# Side-chain swaps in a nanobody against a Corynebacterium MmcQ-like protein

A loop phenylalanine, surrounded by aromatic side chains of the starting nanobody, marked the binding site on the MmcQ-like protein from Corynebacterium.

Target sequence: MDLFRIAGEHALELPATELTHPFGAGWDVYRVKDKMFCVLSHPEENPQRVPMVIVKAIPEEGERLRARYAEITPGYHMNKVHWNSIVDGPGISENLVRDLITDSYLAVVAGLPRAKRPVDPENHGLRQFGAGF

Starting binder sequence: QVQLVESGGALVQPGGSLRLSCAASGFGSYIIYTRWYRQAPGKEREWVAGIFLDTDEPSYEDSVEGRFTISRDDARNTVYLQMNSLKPEDTAVYYCAAFTTDSGGGFEDYWGQGTQVTVSS

Predicted starting complex, target first:
Amino acid sequence: MDLFRIAGEHALELPATELTHPFGAGWDVYRVKDKMFCVLSHPEENPQRVPMVIVKAIPEEGERLRARYAEITPGYHMNKVHWNSIVDGPGISENLVRDLITDSYLAVVAGLPRAKRPVDPENHGLRQFGAGF
Amino acid sequence: QVQLVESGGALVQPGGSLRLSCAASGFGSYIIYTRWYRQAPGKEREWVAGIFLDTDEPSYEDSVEGRFTISRDDARNTVYLQMNSLKPEDTAVYYCAAFTTDSGGGFEDYWGQGTQVTVSS
């Protein structure tokens, strides 16, 4: 699949999302209210690296994902407890990628002061694709 | 909190070299990415180079690649910018910035005060 395009398009559709480049041209960083929720390796700027999507996960869920999917590893460059990296592979579907990005977004929103939240983090409407595992 | 102190800015002739230092101090935050920006008079601040502290993976703006090298010394909590083959267009105030994370996945930027580099014949 085109992991970079699918992940970037989905991340940008989430409410109040901003695309930024704090790590230079090689990384696309999606933020909500100044908090990172999705980091993409830019395929043209990182030709030596397998494309990856880096997302936040609740620690227990992050561990379960890494145990279940060989394509999911501790967050590259990030806090290894709260972040996972996703690479393309036979265990990874487009819907799983979209769901994991949405989960990261909602986890970050849940950490915001209530008045700053662009959405209710328990809003099931943002989970349009459902996790099919 | 993190405090950043730049040093090494000076006046040099074209073709010369300088090494800038960014010393980090402060506790309670984890630095994941340190980078250099520069701002010339009348211009916007521009990214120059950066390094991820977990892998030492460097990256460079195109106009400085091959001339500048970013590196670090973990023992001194210091990031360096080695600048070779300096040109008048490299004249700027150079800023160090550190991107940190906390245990909850939050991120903050810290900025140094800047160090002046002047390249003139």
């Amino acid at each position: 699949m085109d992991l970079f395009r699918i992940a970037g398009e989905h991340a940008l559709e989430l409410p109040a999302t901003e695309l930024t480049h704090p790590f230079g041209a090689g990384w696309d960083v999606y933020r909500v209210k100044d908090k990172m929720f999705c980091v993409l390796s830019h395929p043209e700027e990182n030709p030596q690296r397998v494309p990856m999507v880096i997302v936040k996960a609740i620690p227990e869920e992050g561990e379960r994902l890494r145990a279940r999917y060989a394509e999911i590893t501790p967050g590259y460059h990030m806090n290894k407890v709260h972040w996972n990296s996703i690479v393309d592979g036979p265990g990874i579907s487009e819907n799983l990628v979209r769901d994991l990005i949405t989960d990261s977004y909602l986890a970050v929103v849940a950490g915001l002061p209530r008045a700053k939240r662009p959405v209710d983090p328990e809003n099931h409407g943002l989970r349009q694709f459902g996790a099919g595992f | 909190q993190v405090q950043l102190v730049e040093s090494g800015g000076a006046l040099v002739q074209p073709g010369g070299s300088l090494r800038l230092s960014c010393a980090a101090s402060g506790f309670g935050s984890y630095i994941i990415y340190t980078r250099w920006y520069r701002q010339a008079p009348g211009k916007e601040r521009e990214w120059v180079a950066g390094i991820f502290l977990d892998t030492d993976e460097p990256s460079y703006e195109d106009s400085v690649e091959g001339r500048f090298t970013i590196s670090r010394d973990d023992a001194r909590n210091t990031v360096y910018l080695q600048m070779n083959s300096l040109k008048p267009e490299d004249t700027a105030v150079y800023y160090c910035a550190a991107f940190t994370t906390d245990s909850g996945g939050g991120f903050e930027d810290y900025w140094g005060q800047g160090t002046q580099v002047t390249v003139s014949s």

Residues are numbered sequentially along each chain, not by an antibody scheme. The phenylalanine, target Phe23, lay against binder Tyr33 (CDR1), Phe52 (CDR2) and Phe99 (CDR3). CDR2 also covered target His77 on another loop, while CDR3 reached the target's strand residues Met36 and Trp83. All structures and binding changes were computed predictions, not experimental observations. Each trial altered the template, meaning the best design so far.

(1) Modeling suggested that, upon F52W, the binder gained much affinity. Like the phenylalanine, Trp52 contacted target Phe23, Trp27 and His77, and its larger ring presumably filled the space between them better. Binder Arg35 gained contact with target Pro22, while binder Asp54 lost its hydrogen bond to the His77 backbone. The variant became the template.

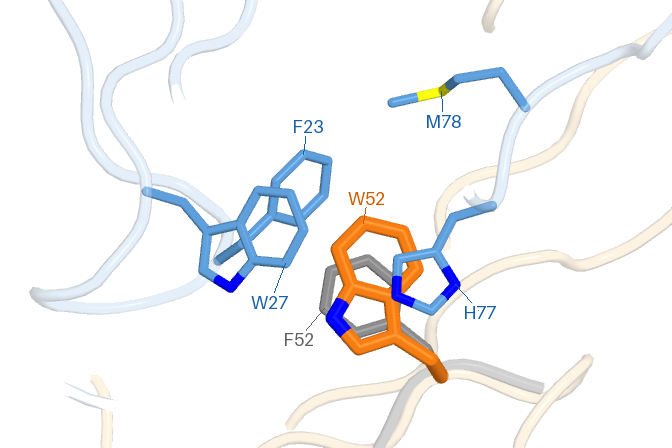
F52W, with the old side chain gray, the new one orange, and target Phe23, Trp27, His77 and Met78 blue. Here and below, any dashes link polar atoms that lie close in one sampled model; some don't hold up in repeat predictions, and the text doesn't count them.

(2) F99E probably left the binder binding less tightly, according to the model. Phe99 had rested against target Pro22, Phe23, Arg31 and Met36, whereas glutamate reached only Phe23. A carboxylate may have been costly to bury on this largely nonpolar patch. The swap was dropped.

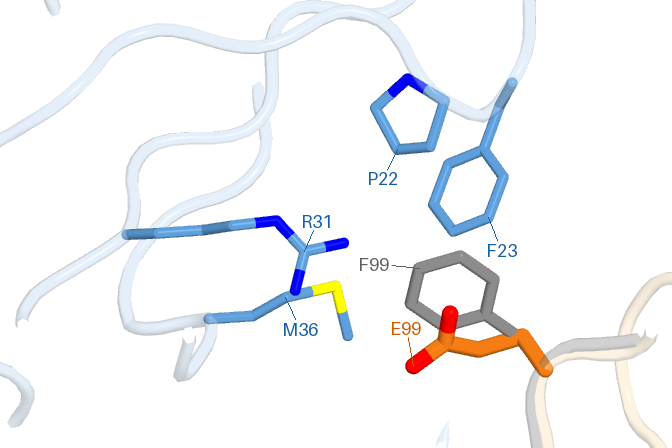
F99E beside target Pro22, Phe23, Arg31 and Met36.

(3) The F99I+D102A variant's affinity was estimated to be higher than the template's. Isoleucine, like glutamate, kept only the contact with target Phe23, but added no charge. Ala102 lost a backbone hydrogen bond to target Asn79, and binder Gly104 gained one to target Lys56. The swaps' effects could not be separated, and both were carried forward.

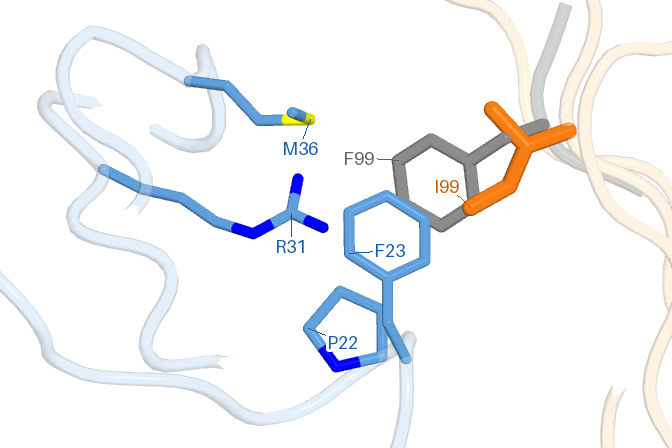
F99I beside target Pro22, Phe23, Arg31 and Met36.

(4) The W52H+F107V change was predicted to hurt binding severely. It shrank both Trp52, which met target Phe23, Trp27 and His77, and CDR3's Phe107, which met target Met36, Met78 and Trp83. No reliable complex emerged to show which loss mattered, and the template stood.

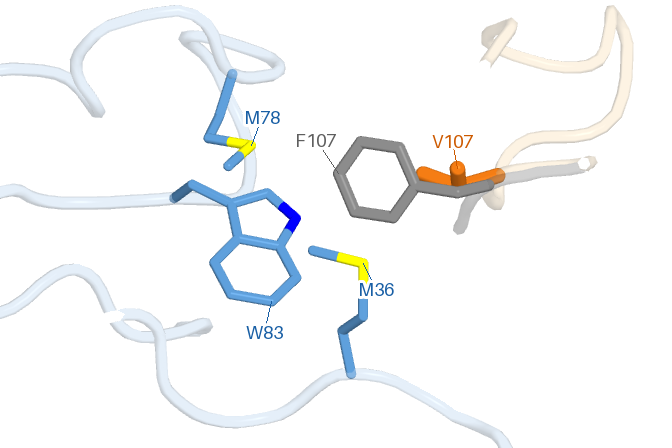
F107V laid onto the earlier pose, with target Met36, Met78 and Trp83.

(5) Modeling suggested that, upon W52L+G105E, the binder lost much affinity. Leucine removed the aromatic ring at position 52, and glutamate replaced a CDR3 glycine whose backbone hydrogen-bonded to target Trp83. Lost packing or reduced loop flexibility was plausible, but the variant could not be placed with confidence. It was discarded.

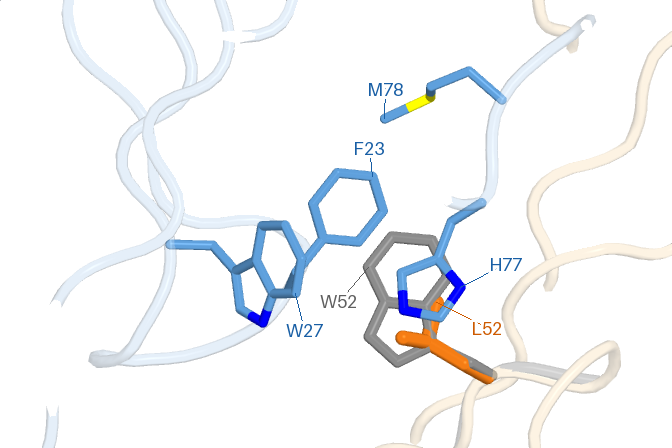
W52L laid onto the earlier pose, with target Phe23, Trp27, His77 and Met78.

(6) The F107T change was predicted to help binding. Threonine gave up target Met78 and Trp83 but stayed against Met36 and hydrogen-bonded to its backbone, which may have outweighed the lost packing. Binder Ile32 now met target Met78, and framework Trp47 bonded to the backbone of target Pro22. Meanwhile, binder Tyr33 lost its bond to the Phe23 backbone, and binder Arg35 approached the like-charged target Arg31. The swap was kept.

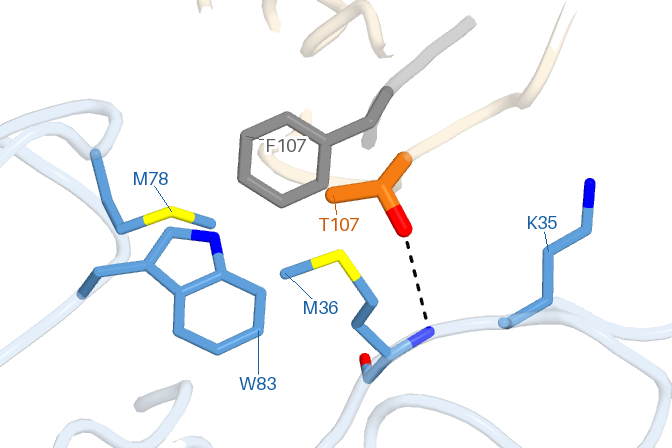
F107T beside target Lys35, Met36, Met78 and Trp83.

(7) The D54L+T107E variant's affinity was estimated to be far below the template's. Leu54 in CDR2 lost the aspartate's hydrogen bond and packing with target His77. Glu107 traded target Met36 for packing and a hydrogen bond with target Trp83, which lost its bond to binder Gly105. Either disruption could have been responsible, and neither swap was retained.

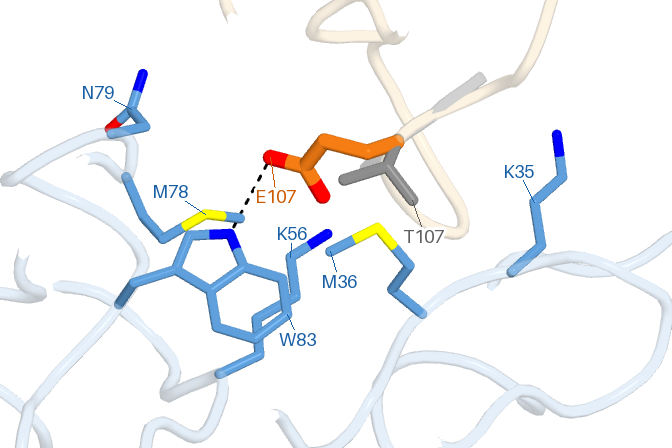
T107E beside target Lys35, Met36, Lys56 and Trp83.

(8) R35F+G105E probably weakened binding, according to the model. Phe35 in CDR1 removed the positive charge near target Arg31 and still touched target Pro22, but lost the hydrogen bond to that proline's backbone. The backbone bond of binder residue 105 moved from target Trp83 to Lys56. The cause remained ambiguous, and the template was unchanged.

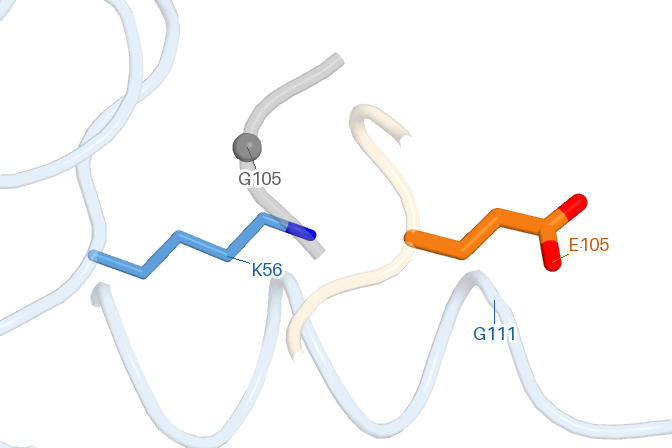
G105E with target Lys56 and Gly111, the old binder laid onto the new pose.

(9) Modeling suggested that, upon the reversion W52F, the binder lost a great deal of affinity. The binder shifted, and Phe52 held target His77 but no longer Phe23 or Trp27. Binder Gly104 also lost its bond to target Lys56. The larger indole thus appeared to anchor the binder's orientation, and Trp52 stayed.

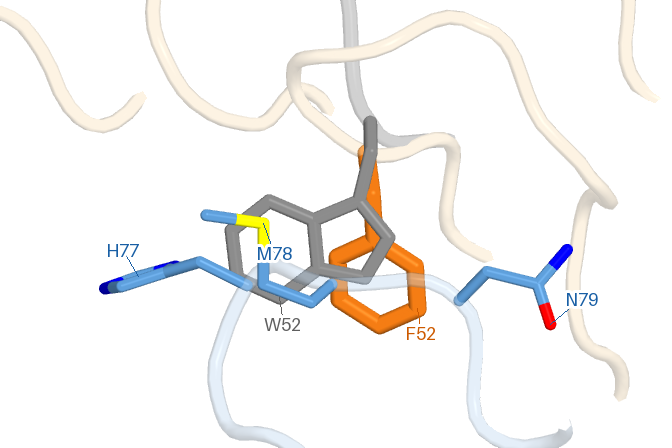
W52F with target His77, Met78 and Asn79, the old binder laid onto the new pose.

(10) The Y33F+G104D change was predicted to improve binding. Phe33 remained against target Phe23, shedding a hydroxyl that made no bond to the target in the template. Asp104 kept a backbone hydrogen bond to target His82 but lost that to Lys56. These contacts did not explain the gain. Both swaps entered the template.

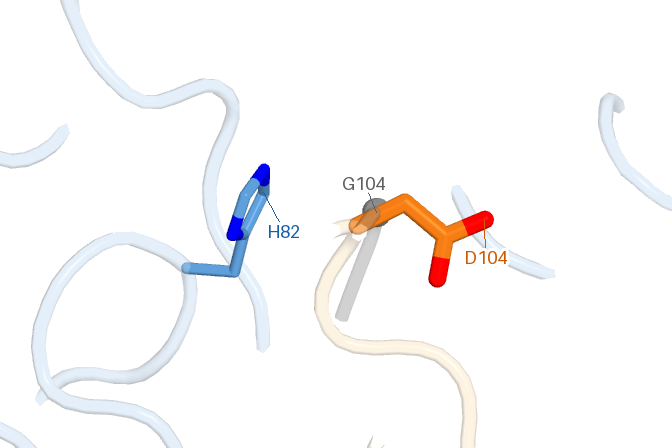
G104D beside target His82.

(11) The E108Y variant's affinity was estimated to be close to the template's. Glu108 in CDR3 had formed a salt bridge with target Lys35, which tyrosine only grazed. The bridge apparently contributed little, as is common where water competes for the charges. The swap was not adopted.

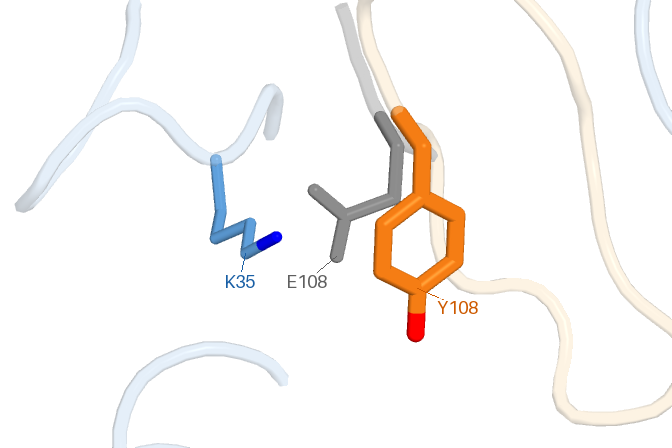
E108Y beside target Lys35.

(12) The W52T change was predicted to hurt binding greatly. The variant had no dependable placement on the target. Small, branched threonine presumably could not span target Phe23, Trp27 and His77 as the indole had, and the template kept tryptophan.

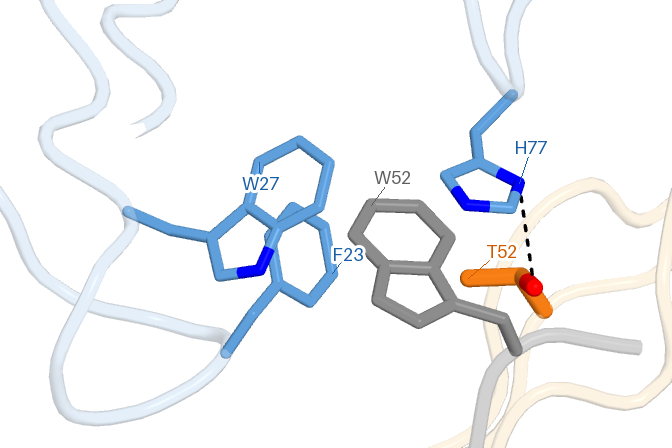
W52T beside target Phe23, Trp27 and His77.

(13) Modeling suggested that, upon T55N+E108Y, the binder roughly retained its affinity. Thr55 in CDR2 had leaned on target His77, whereas asparagine merely brushed Tyr76 and His77. The salt bridge to target Lys35 was again lost, and binder Thr101 gained contact with target Asn79. The losses seemed minor or offset, and the template stood.

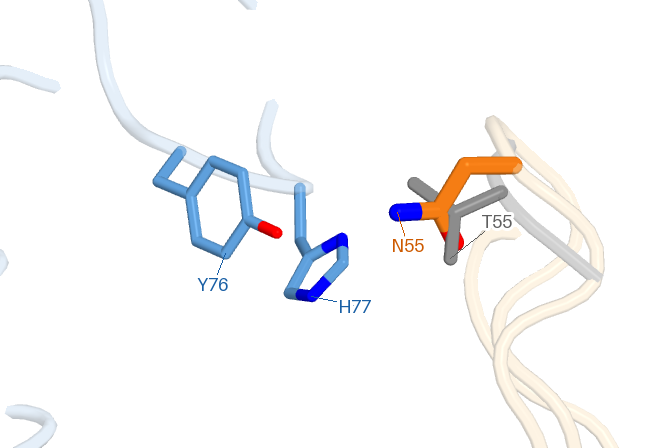
T55N beside target Tyr76 and His77.

(14) D104N+G106W was expected to leave the binder binding about as tightly. Asn104 preserved the backbone bond to target His82. Gly106 had scarcely reached target Lys56, while tryptophan lay against target Lys35, Val108 and Gly111. The added CDR3 contact brought no evident net benefit in this pairing, and neither swap was kept.

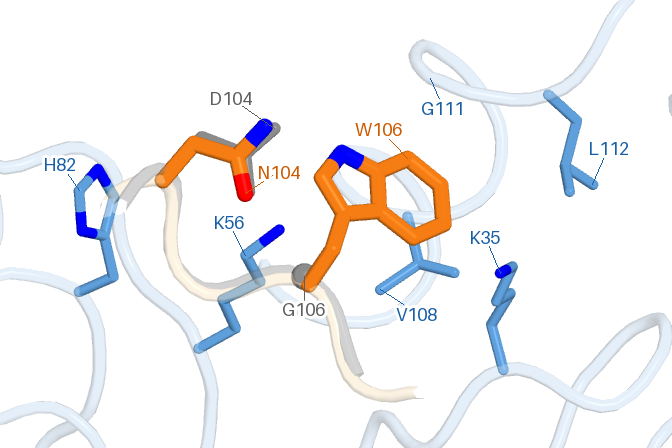
D104N+G106W beside target Lys35, Lys56, His82, Val108 and Gly111.

(15) The S103R variant's affinity was estimated to be near the template's. Serine and arginine both hydrogen-bonded to target His82 through the CDR3 backbone, which likely explained why side-chain size and charge mattered little. Ser103 remained.

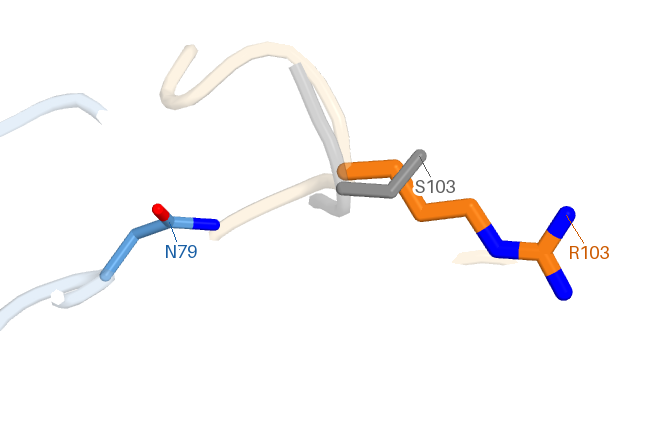
S103R beside target Asn79.

(16) The W52Q+D104W change was predicted to impair binding sharply, and no trustworthy complex was obtained. Glutamine removed the ring facing target Phe23, Trp27 and His77, while tryptophan added bulk near target His82. Earlier trials suggested that losing Trp52 would suffice, although Trp104 could have contributed. Both were dropped.

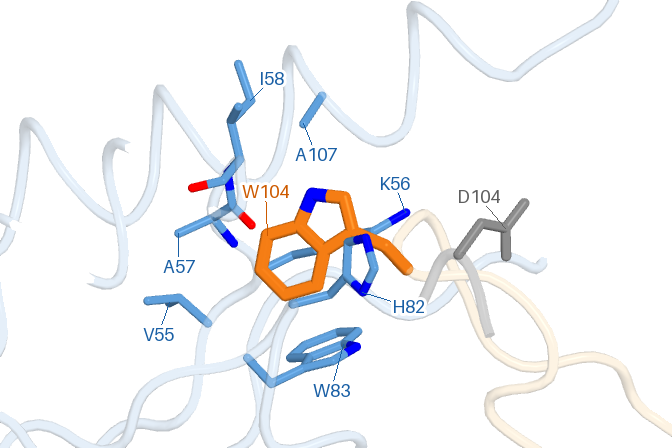
D104W laid onto the earlier pose, with target Lys56, Ile58, His82 and Trp83.

(17) Modeling suggested that, upon E57W, the binder kept about the same affinity. Glu57 in CDR2 had paired with target Arg49, and tryptophan found no stable partner. This salt bridge also seemed dispensable, and the template was left alone.

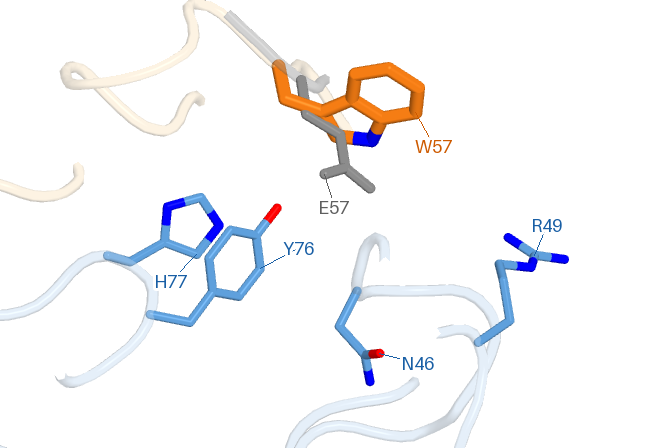
E57W beside target Asn46, Arg49, Tyr76 and His77.

(18) I32S probably left the binder binding less tightly, as modeled. Ile32 in CDR1 had packed against target Met78, whereas serine only skimmed His77. The short, polar side chain was presumably a poor partner for the methionine, and the swap was rejected.

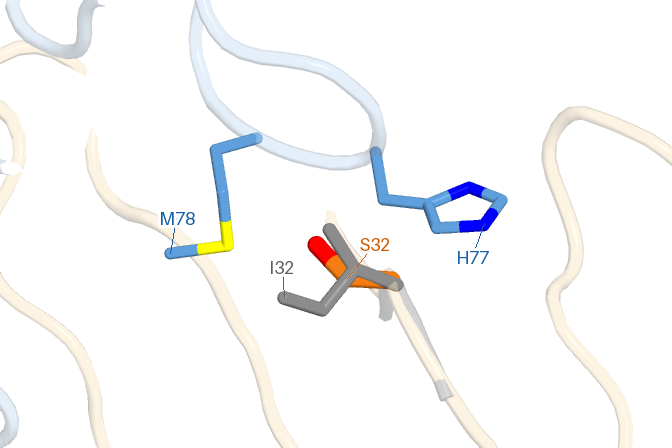
I32S beside target His77 and Met78.

The best design was the template from trial 10, carrying Y33F+F52W+F99I+D102A+G104D+F107T. It was predicted to bind far more tightly than the starting nanobody.

Final binder sequence: QVQLVESGGALVQPGGSLRLSCAASGFGSYIIFTRWYRQAPGKEREWVAGIWLDTDEPSYEDSVEGRFTISRDDARNTVYLQMNSLKPEDTAVYYCAAITTASDGGTEDYWGQGTQVTVSS

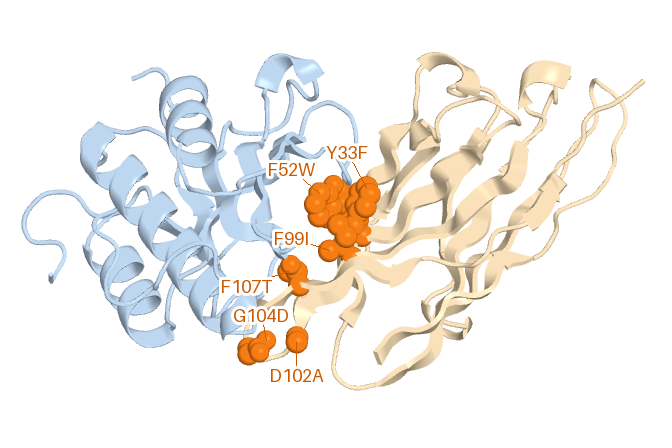
The final complex, with the target pale blue, the binder pale orange and side chains that differ from the start as orange spheres.

Above all, the predictions favored tryptophan at binder position 52, spanning target Phe23, Trp27 and His77. They also favored nonpolar Ile32 against target Met78, and small, polar Thr107 over phenylalanine at target Met36. Binder Phe33 and Ile99 completed the nonpolar cover of Phe23, although each arrived with another swap. Binder Arg35, Asp54 and Gly105, hydrogen-bonded to target Pro22, His77 and Trp83 respectively, seemed worth preserving, again on evidence from paired swaps only. Binder positions 55, 57, 103, 106 and 108 tolerated the replacements tried, even where salt bridges were lost. The predictions argued against a smaller side chain at 52, glutamate at 99 and serine at 32, and less certainly against glutamate at 105 or 107.